# Designing a minibinder against the ribonuclease P protein component

The target is the ribonuclease P protein component from the Parcubacteria group.

Target sequence: MAIPTVNRLTRREDFEEVFKKGKTVSGSFLFLKRLIDGRKTKPRISVVVPLKTAKMASQRNKARRIVSEVINSLLDKIDSKLTAVIVVTKMPENNINKLLRDDCLSVIKKSNILK

Starting binder sequence: EEEELEEEDYEIFFDMMAEIVEEGGVSELKKLSKMSDEDREKYLSKFKEKKGFKLSEKTLRRISRINFEPFFPYLKLILGEEKYKKYEEAAEKQ

Co-folded model of the target and the binder:
């Protein structure tokens, strides 16, 4: 299940600002950069899986789906002023669903973005 | 302005940065970040053809207008440890 359109980060300037000023939490397979913006009324989160992470589109789509499902499961608990980007940097060699899900949950908790 | 990004644009952006570093080191990426948007677009258009990237002109224009500089520290996380050495060596020369 994809992150709802209203909760996605779509503006170039917001994307740049998160990387310029946002704080980073790194896991084993992904990192999260986030920024609190008092002007926001809904969380804005994008999931990025570069081609370097996985050459096959099916693998990238799988990773994106796993991470997006974690985000969606927590969406009503995420700070409404959050702007964030999650970048998947490495695919687990096995047990992909569990390892990515667990890593994503760990990074989200460490990032202090839950209400 | 016309510069809204889609998820595919972000992914291509990171991949193109990685390929540029692989070919010319971080110094090449730094040169690119200092170009005008128009010159960067011309550079990336040639790079796309050279490396065989398949992306629309709309995507190319969007990517060309992103400020690359804030993203440099995260390239080693995307490129992996082996290419980290190339990144360090290129930075020392510049």
């Amino acid at each position: 299940m994809a992150i709802p359109t209203v909760n996605r980060l779509t503006r170039r300037e917001d994307f740049e600002e998160v990387f310029k000023k946002g704080k980073t939490v790194s896991g084993s397979f992904l990192f999260l950069k986030r920024l609190i913006d008092g002007r926001k009324t809904k969380p804005r989160i994008s999931v990025v899986v570069p081609l370097k992470t996985a050459k096959m589109a099916s693998q990238r789509n799988k990773a994106r789906r796993i991470v997006s499902e974690v985000i969606n499961s927590l969406l009503d608990k995420i700070d409404s002023k959050l702007t964030a980007v999650i970048v998947v940097t490495k695919m687990p060699e096995n047990n992909i669903n569990k390892l990515l899900r667990d890593d994503c949950l760990s990074v989200i908790k460490k990032s202090n973005i839950l209400k | 302005e016309e510069e809204e990004l889609e998820e595919e644009d972000y992914e291509i952006f990171f991949d193109m940065m990685a390929e540029i570093v692989e070919e010319g080191g971080v110094s090449e990426l730094k040169k690119l970040s200092k170009m005008s948007d128009e010159d960067r677009e011309k550079y990336l258009s040639k790079f796309k053809e050279k490396k065989g990237f398949k992306l629309s002109e709309k995507t190319l224009r969007r990517i060309s207008r992103i400020n690359f500089e804030p993203f440099f520290p995260y390239l080693k996380l995307i490129l992996g440890e082996e290419k980290y050495k190339k990144y360090e060596e290129a930075a020392e020369k510049q």

All structures and binding outcomes here come from computational prediction, and none has been measured.

## Variant 1

Binder Phe13 rests on target Phe15, Ile66 on target Arg12, and Pro70 on target Phe19 and Lys20. Does changing phenylalanine 13 to isoleucine, isoleucine 66 to glutamine and proline 70 to aspartate push affinity up or down?

Prediction: Far down, so the starting design stays. No reliable binding position emerges. Polar groups replacing nonpolar contacts may be responsible, but no single change can be blamed.

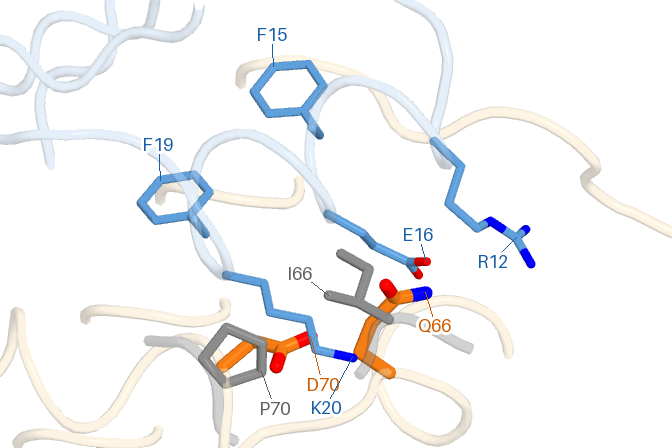
Proline 70 to aspartate and isoleucine 66 to glutamine, with old side chains gray, new ones orange, and target Arg12, Phe15, Glu16, Phe19 and Lys20 blue. Each close-up shows one of several predicted models, with close polar atoms joined by dashes; the text counts only contacts that most of the models share.

## Variant 2

What is the call on phenylalanine 13 to tryptophan, where the binder touches target Phe15: keep, cut or indifferent?

Prediction: Cut; modelled binding worsens. Trp13 finds no lasting contact, binder Phe14 leaves target Phe15, and backbone hydrogen bonds to target Arg12 disappear. The larger ring probably unsettles its surroundings.

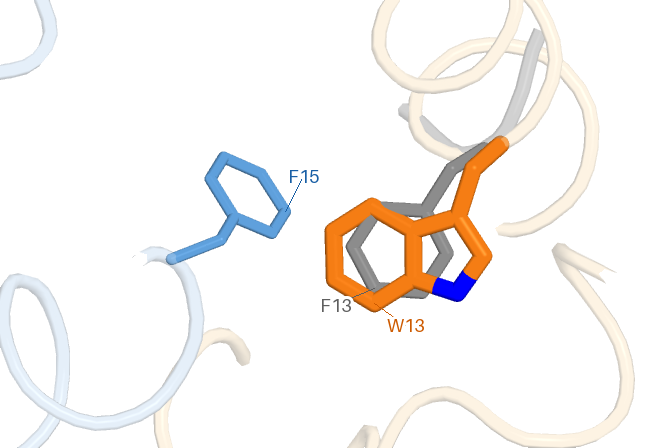
Phenylalanine 13 to tryptophan, with target Phe15.

## Variant 3

Binder Glu1 has no stable target contact, while Ile66 meets target Arg12 and Leu77 meets target Phe31. Is it bad news to change glutamate 1 to methionine, isoleucine 66 to arginine and leucine 77 to methionine?

Prediction: Yes, expected binding weakens, and the changes are dropped. Met1 stays free, Met77 keeps target Phe31, and Arg66 forms a salt bridge with target Glu16. Neighbouring binder Arg65 and Asn67 lose their backbone hydrogen bonds to the target, which may outweigh that bridge.

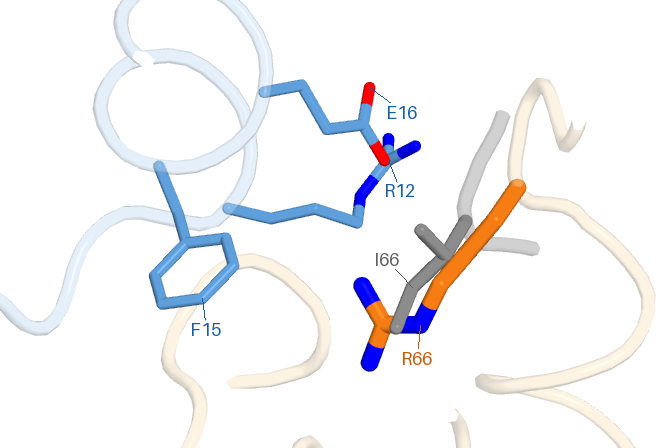
Isoleucine 66 to arginine, with target Arg12, Phe15 and Glu16.

## Variant 4

Binder Glu3 shares a backbone hydrogen bond with target Arg12. Does the glutamate 3 to asparagine variant outperform the best design so far?

Prediction: Yes, it outperforms in computed binding and is carried forward. Asn3 keeps the backbone bond and adds another hydrogen bond to Arg12, probably steadying the binder's opening loop.

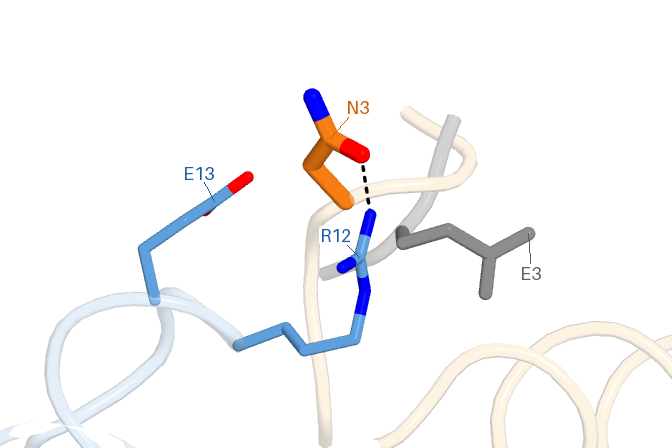
Glutamate 3 to asparagine, with target Arg12 and Glu13.

## Variant 5

Binder Phe13 and Leu77 lie against target Phe15 and Phe31, respectively. Which way does affinity move with phenylalanine 13 to tryptophan and leucine 77 to lysine?

Prediction: Sharply down, and neither change stays. Trp13 again loses contact, while Lys77 still reaches Phe31. The drop exceeds that seen earlier for tryptophan alone, suggesting that a charge suits this aromatic patch poorly.

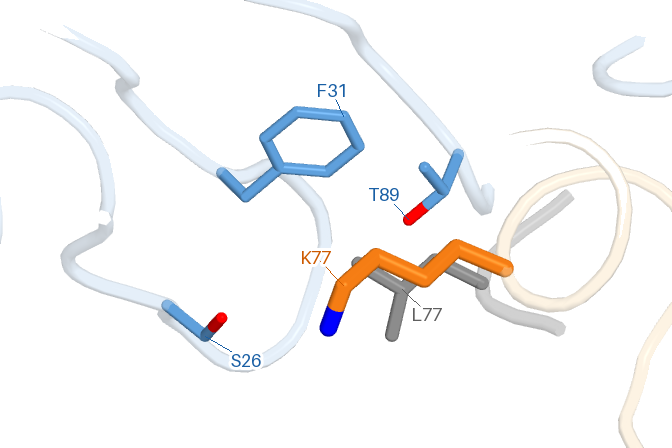
Leucine 77 to lysine, with target Ser26, Phe31 and Thr89.

## Variant 6

Binder Gly52 grazes target Leu51, and binder Phe71 nestles against target Phe15, Glu16 and Phe19. Glycine 52 to isoleucine with phenylalanine 71 to methionine: keep, cut or indifferent?

Prediction: Indifferent; modelled binding is about flat, and the pair is not adopted. Ile52 settles onto Leu51, and Met71 retains the ring's partners. A flexible hydrophobic chain can apparently fill this site, at least alongside Ile52.

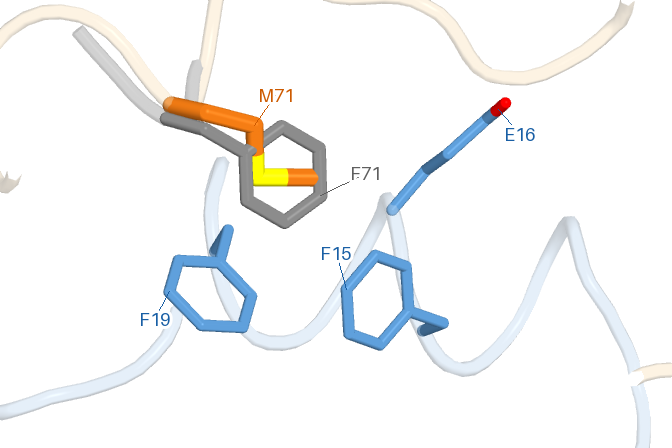
Phenylalanine 71 to methionine, with target Phe15, Glu16 and Phe19.

## Variant 7

Is phenylalanine 71 to arginine, at that same site against target Phe15, Glu16 and Phe19, bad news for the binder?

Prediction: Yes, very bad news, and it is rejected. Arg71 holds no stable contact, the binder shifts, and its Ala18 and Glu22 lose target Lys52. Placing a charge against aromatic rings is probably too costly, even with target Glu16 nearby.

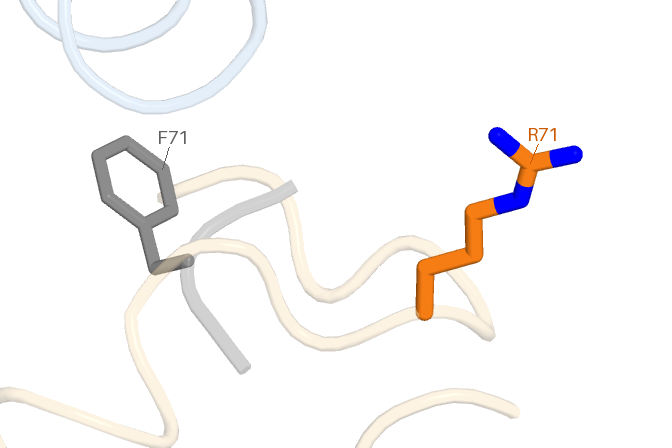
Phenylalanine 71 to arginine, with the old binder overlaid on the new pose.

## Variant 8

Binder Ile66, in a loop, leans on target Arg12. Does the isoleucine 66 to lysine variant beat the best design so far?

Prediction: No, it underperforms badly, so Ile66 stays. The binder can no longer be placed with confidence. Lysine likely gives up compact nonpolar packing while bringing a positive charge toward Arg12.

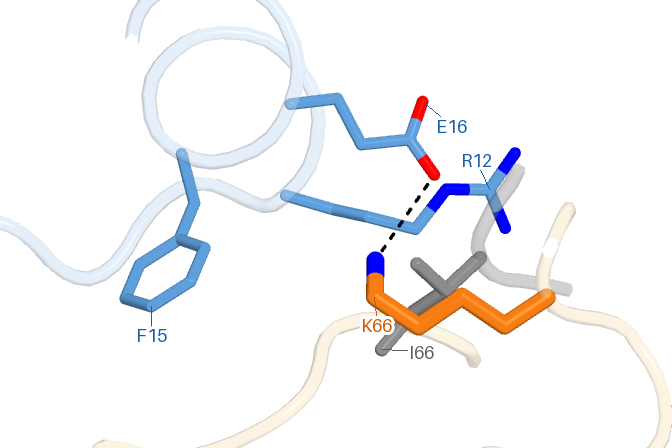
Isoleucine 66 to lysine, with target Arg12, Phe15 and Glu16.

## Variant 9

Binder Tyr10 hydrogen-bonds to the backbone of target Leu9 and touches target Phe15, Ser46 and Val48; binder Phe13 also meets Phe15. Do tyrosine 10 to phenylalanine and phenylalanine 13 to glutamate send affinity up or down?

Prediction: Down, and both are discarded. Phe10 contacts target Phe15, Phe19 and Val48 but lacks the hydrogen bond, and Glu13 disengages. Either loss could contribute.

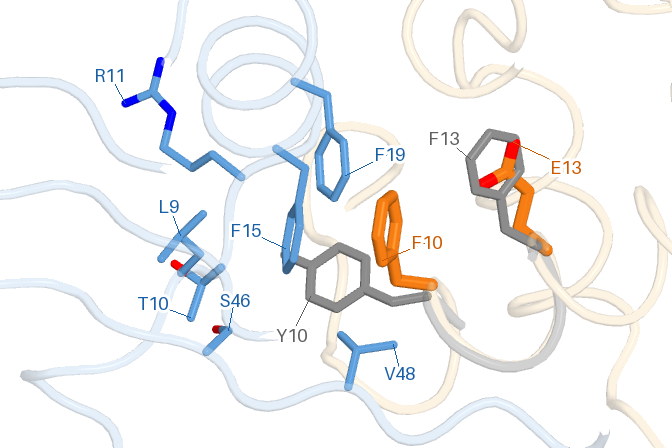
Tyrosine 10 to phenylalanine and phenylalanine 13 to glutamate, with target Leu9, Thr10, Arg11, Phe15, Phe19, Ser46 and Val48.

## Variant 10

Binder Leu5 pairs its backbone with target Thr10 and tucks against target Arg12 and Phe15. Is leucine 5 to histidine one to keep, cut or shrug at?

Prediction: Cut; expected binding worsens. His5 keeps Thr10 and Arg12 but loses Phe15, and several other binder contacts with Arg12 lapse. Leucine's hydrophobic side chain seems to anchor this loop.

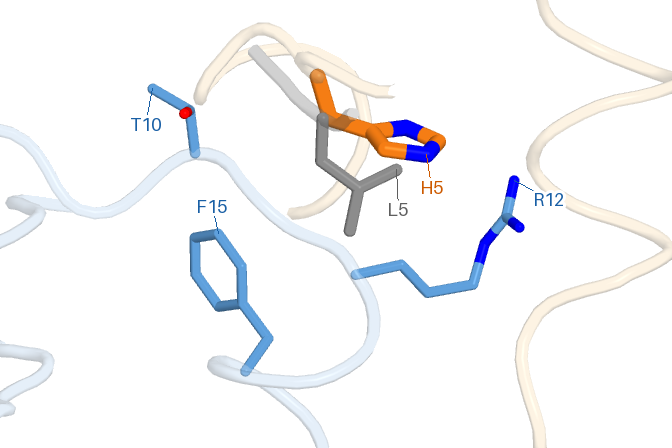
Leucine 5 to histidine, with target Thr10, Arg12 and Phe15.

## Variant 11

Binder Leu5 engages target Thr10, Arg12 and Phe15, and Leu77 touches target Phe31. Are leucine 5 to glutamate and leucine 77 to isoleucine bad news?

Prediction: Yes, computed binding falls steeply, and neither is retained. Ile77 keeps Phe31 and adds target Thr89, but Glu5 detaches and binder Asn3 loses its bonds to Arg12. The released loop is the likelier cause.

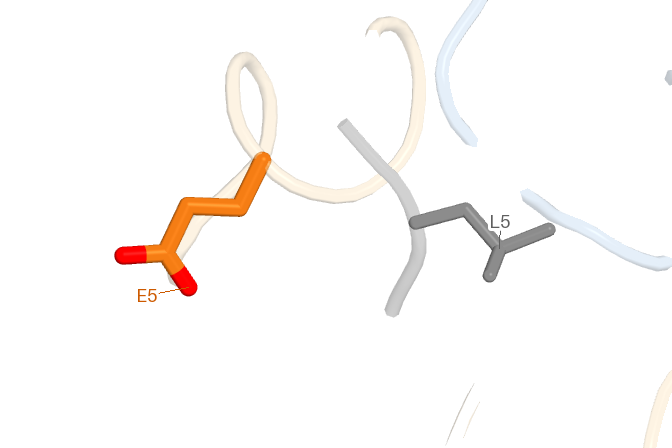
Leucine 5 to glutamate, with the old binder overlaid on the new pose.

## Variant 12

Binder Glu11 touches target Val48 and Val49, hydrogen-bonds to the latter's backbone and forms a salt bridge with target Arg64. Binder Glu19 pairs with target Lys52. Does changing glutamate 11 to phenylalanine and glutamate 19 to tryptophan outperform the best design so far?

Prediction: No, it underperforms, and both glutamates stay. Phe11 touches only Val49, and Trp19 lies on target Leu51. This packing apparently cannot repay the lost salt bridges.

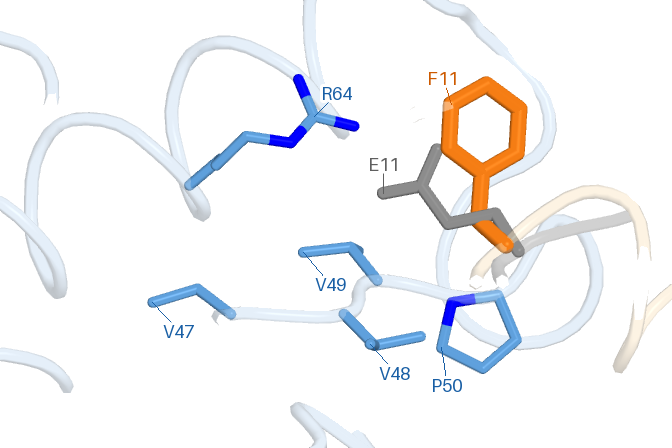
Glutamate 11 to phenylalanine, with target Val47, Val48, Val49, Pro50 and Arg64.

## Variant 13

Binder Glu11 pairs with target Arg64, and Pro70 meets target Phe19 and Lys20. Binder Tyr74 contacts target Phe19, Phe31 and Lys33, hydrogen-bonding to target Thr24 and Lys33. Where do glutamate 11 to glutamine, proline 70 to lysine and tyrosine 74 to phenylalanine take affinity?

Prediction: Down, so all are dropped. Gln11 reduces the salt bridge to a hydrogen bond, Lys70 leaves Phe19 and pairs with target Glu17, and Phe74 loses Phe31 and the hydrogen bonds. Any of these could matter.

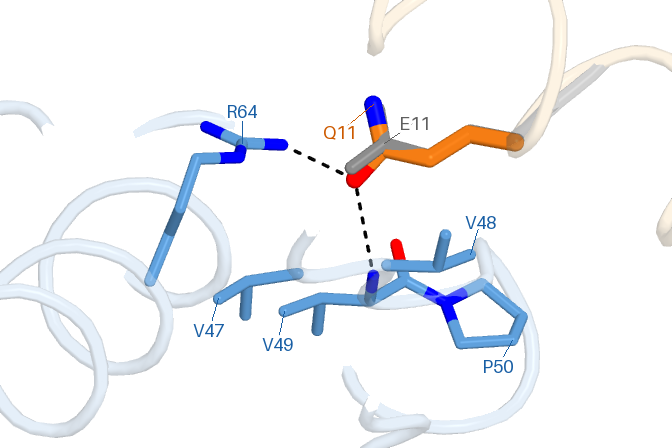
Glutamate 11 to glutamine, with target Val47, Val48, Val49, Pro50 and Arg64.

## Variant 14

Binder Glu11 bonds to target Val49 and Arg64, Arg62 brushes target Arg12, and Leu77 meets target Phe31. What is the call on glutamate 11 to aspartate, arginine 62 to lysine and leucine 77 to isoleucine?

Prediction: Indifferent; modelled binding is roughly level, and nothing is adopted. Asp11 loses packing but keeps the hydrogen bond and salt bridge, suggesting that charge matters more than length. Lys62 remains marginal, and Ile77 adds target Thr89.

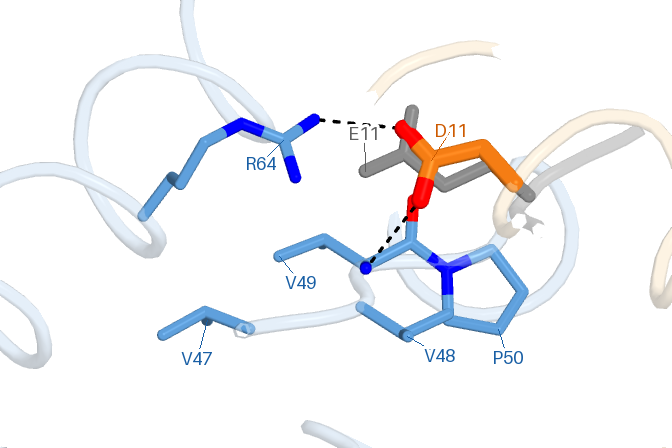
Glutamate 11 to aspartate, with target Val47, Val48, Val49, Pro50 and Arg64.

## Variant 15

Binder Glu11 holds target Val49 and Arg64. Binder Asp15 touches target Pro50 and Leu51 and hydrogen-bonds to the target backbone at Leu51 and Lys52. Are glutamate 11 to tyrosine and aspartate 15 to glutamate bad news?

Prediction: Yes, expected binding declines, and both are set aside. Tyr11 turns to target Pro50, Leu51 and Arg60, giving up the salt bridge, while Glu15 loses the Lys52 bond. The original acids probably fit this stretch more closely.

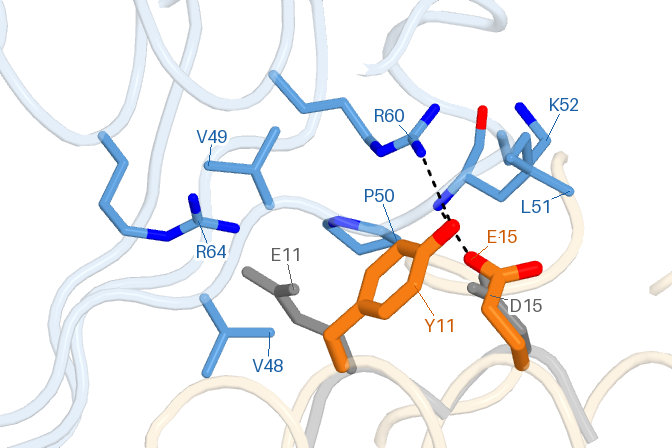
Glutamate 11 to tyrosine and aspartate 15 to glutamate, with target Val48 through Lys52, Arg60 and Arg64.

## Variant 16

Binder Tyr74 sits against target Phe19 and Phe31 and bonds to target Thr24 and Lys33; binder Lys86 has no lasting target contact. Does changing tyrosine 74 to alanine and lysine 86 to glutamate outperform the best design so far?

Prediction: Yes, by a wide margin, and both are carried forward. Ala74 retains the phenylalanine contacts, binder Ile78 gains target Val87, and Glu86 stays free. Less bulk may let the helix seat better, and added negative charge may suit this basic target, but the effects cannot be separated.

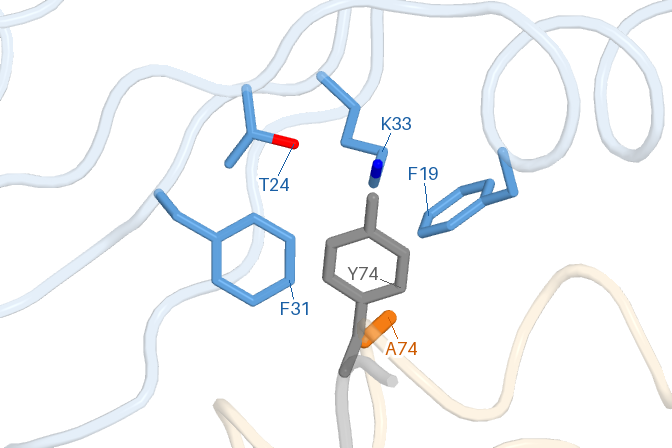
Tyrosine 74 to alanine, with target Phe19, Thr24, Phe31 and Lys33.

## Variant 17

The backbone of binder Asn67 bonds to target Glu16, and Leu77 rests on target Phe31. Do asparagine 67 to phenylalanine and leucine 77 to glutamate push affinity up or down?

Prediction: Far down, and neither stays. Both contacts persist, so they do not explain the result. A charge beside Phe31 may again be costly, though Phe67 could also contribute.

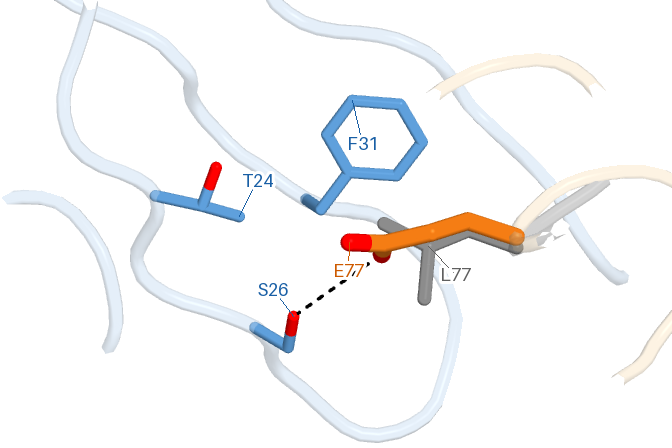
Leucine 77 to glutamate, with target Thr24, Ser26 and Phe31.

## Variant 18

Binder Tyr10 contacts target Leu9, Phe15, Ser46 and Val48, Ile78 touches target Pro50 and Val87, and Lys83 has no stable target partner. Tyrosine 10 to methionine, isoleucine 78 to tyrosine and lysine 83 to glutamate: keep, cut or indifferent?

Prediction: Keep all three; computed binding improves. Met10 retains Phe15 and Val48, and Glu83 stays free. Tyr78 meets target Pro50 and Thr89 and hydrogen-bonds to the backbone of target Lys52. That bond may help, although no change is tested alone.

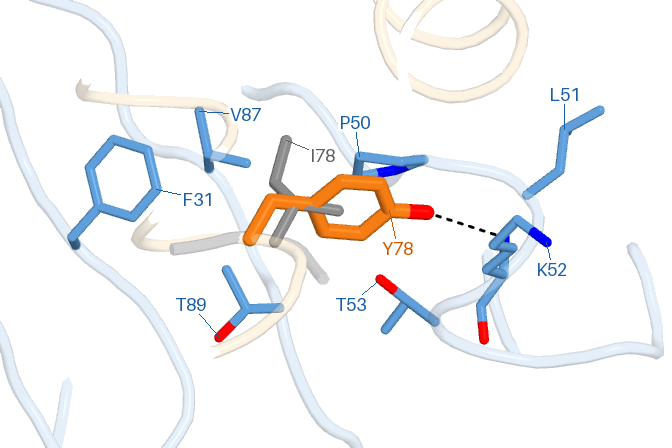
Isoleucine 78 to tyrosine, with target Phe31, Pro50 through Thr53, Val87 and Thr89.

## Variant 19

Binder Phe71 still covers target Phe15, Glu16 and Phe19. Is phenylalanine 71 to glutamine bad news?

Prediction: Yes, modelled binding is much weaker, so Phe71 stays. Gln71 reaches only Phe19. Since similarly sized methionine appears tolerated and arginine does not, the site probably needs hydrophobicity more than a ring.

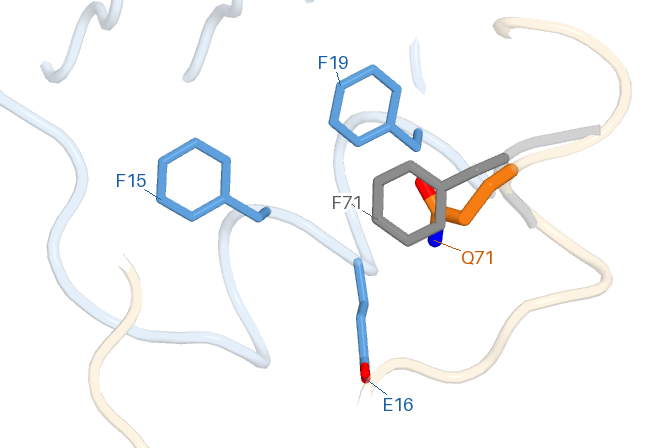
Phenylalanine 71 to glutamine, with target Phe15, Glu16 and Phe19.

## What does this target want from a binder?

The best design overall combines variants 4, 16 and 18, carrying Asn3, Met10, Ala74, Tyr78, Glu83 and Glu86. It is predicted to bind far better than the start, with a confidently modelled interface.

Final binder sequence: EENELEEEDMEIFFDMMAEIVEEGGVSELKKLSKMSDEDREKYLSKFKEKKGFKLSEKTLRRISRINFEPFFPALKLYLGEEEYKEYEEAAEKQ

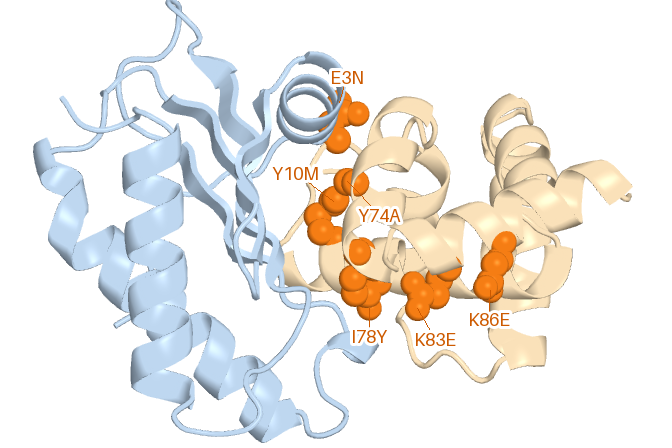
The final complex, with the target pale blue, the binder pale orange and side chains that differ from the start as orange spheres.

The predictions favor hydrophobic cover for target Phe15, Phe19 and Phe31, supplied by binder Leu5, Met10, Phe14, Phe71, Ala74 and Leu77. Around that core, they favor polar anchors: Asn3 on target Arg12, an acid at binder position 11 for target Arg64, and binder Asp15 and Glu19 at the target's Leu51 and Lys52. A small residue at binder position 74, tyrosine at 78 and glutamates at 83 and 86 are favored too, though only tested in combinations.

The predictions argue against polar or charged side chains at binder positions 5, 66 and 71, and probably 77. Variants that replace binder Phe13 or Pro70, or remove the acid at position 11, also fare worse, even when they gain new contacts.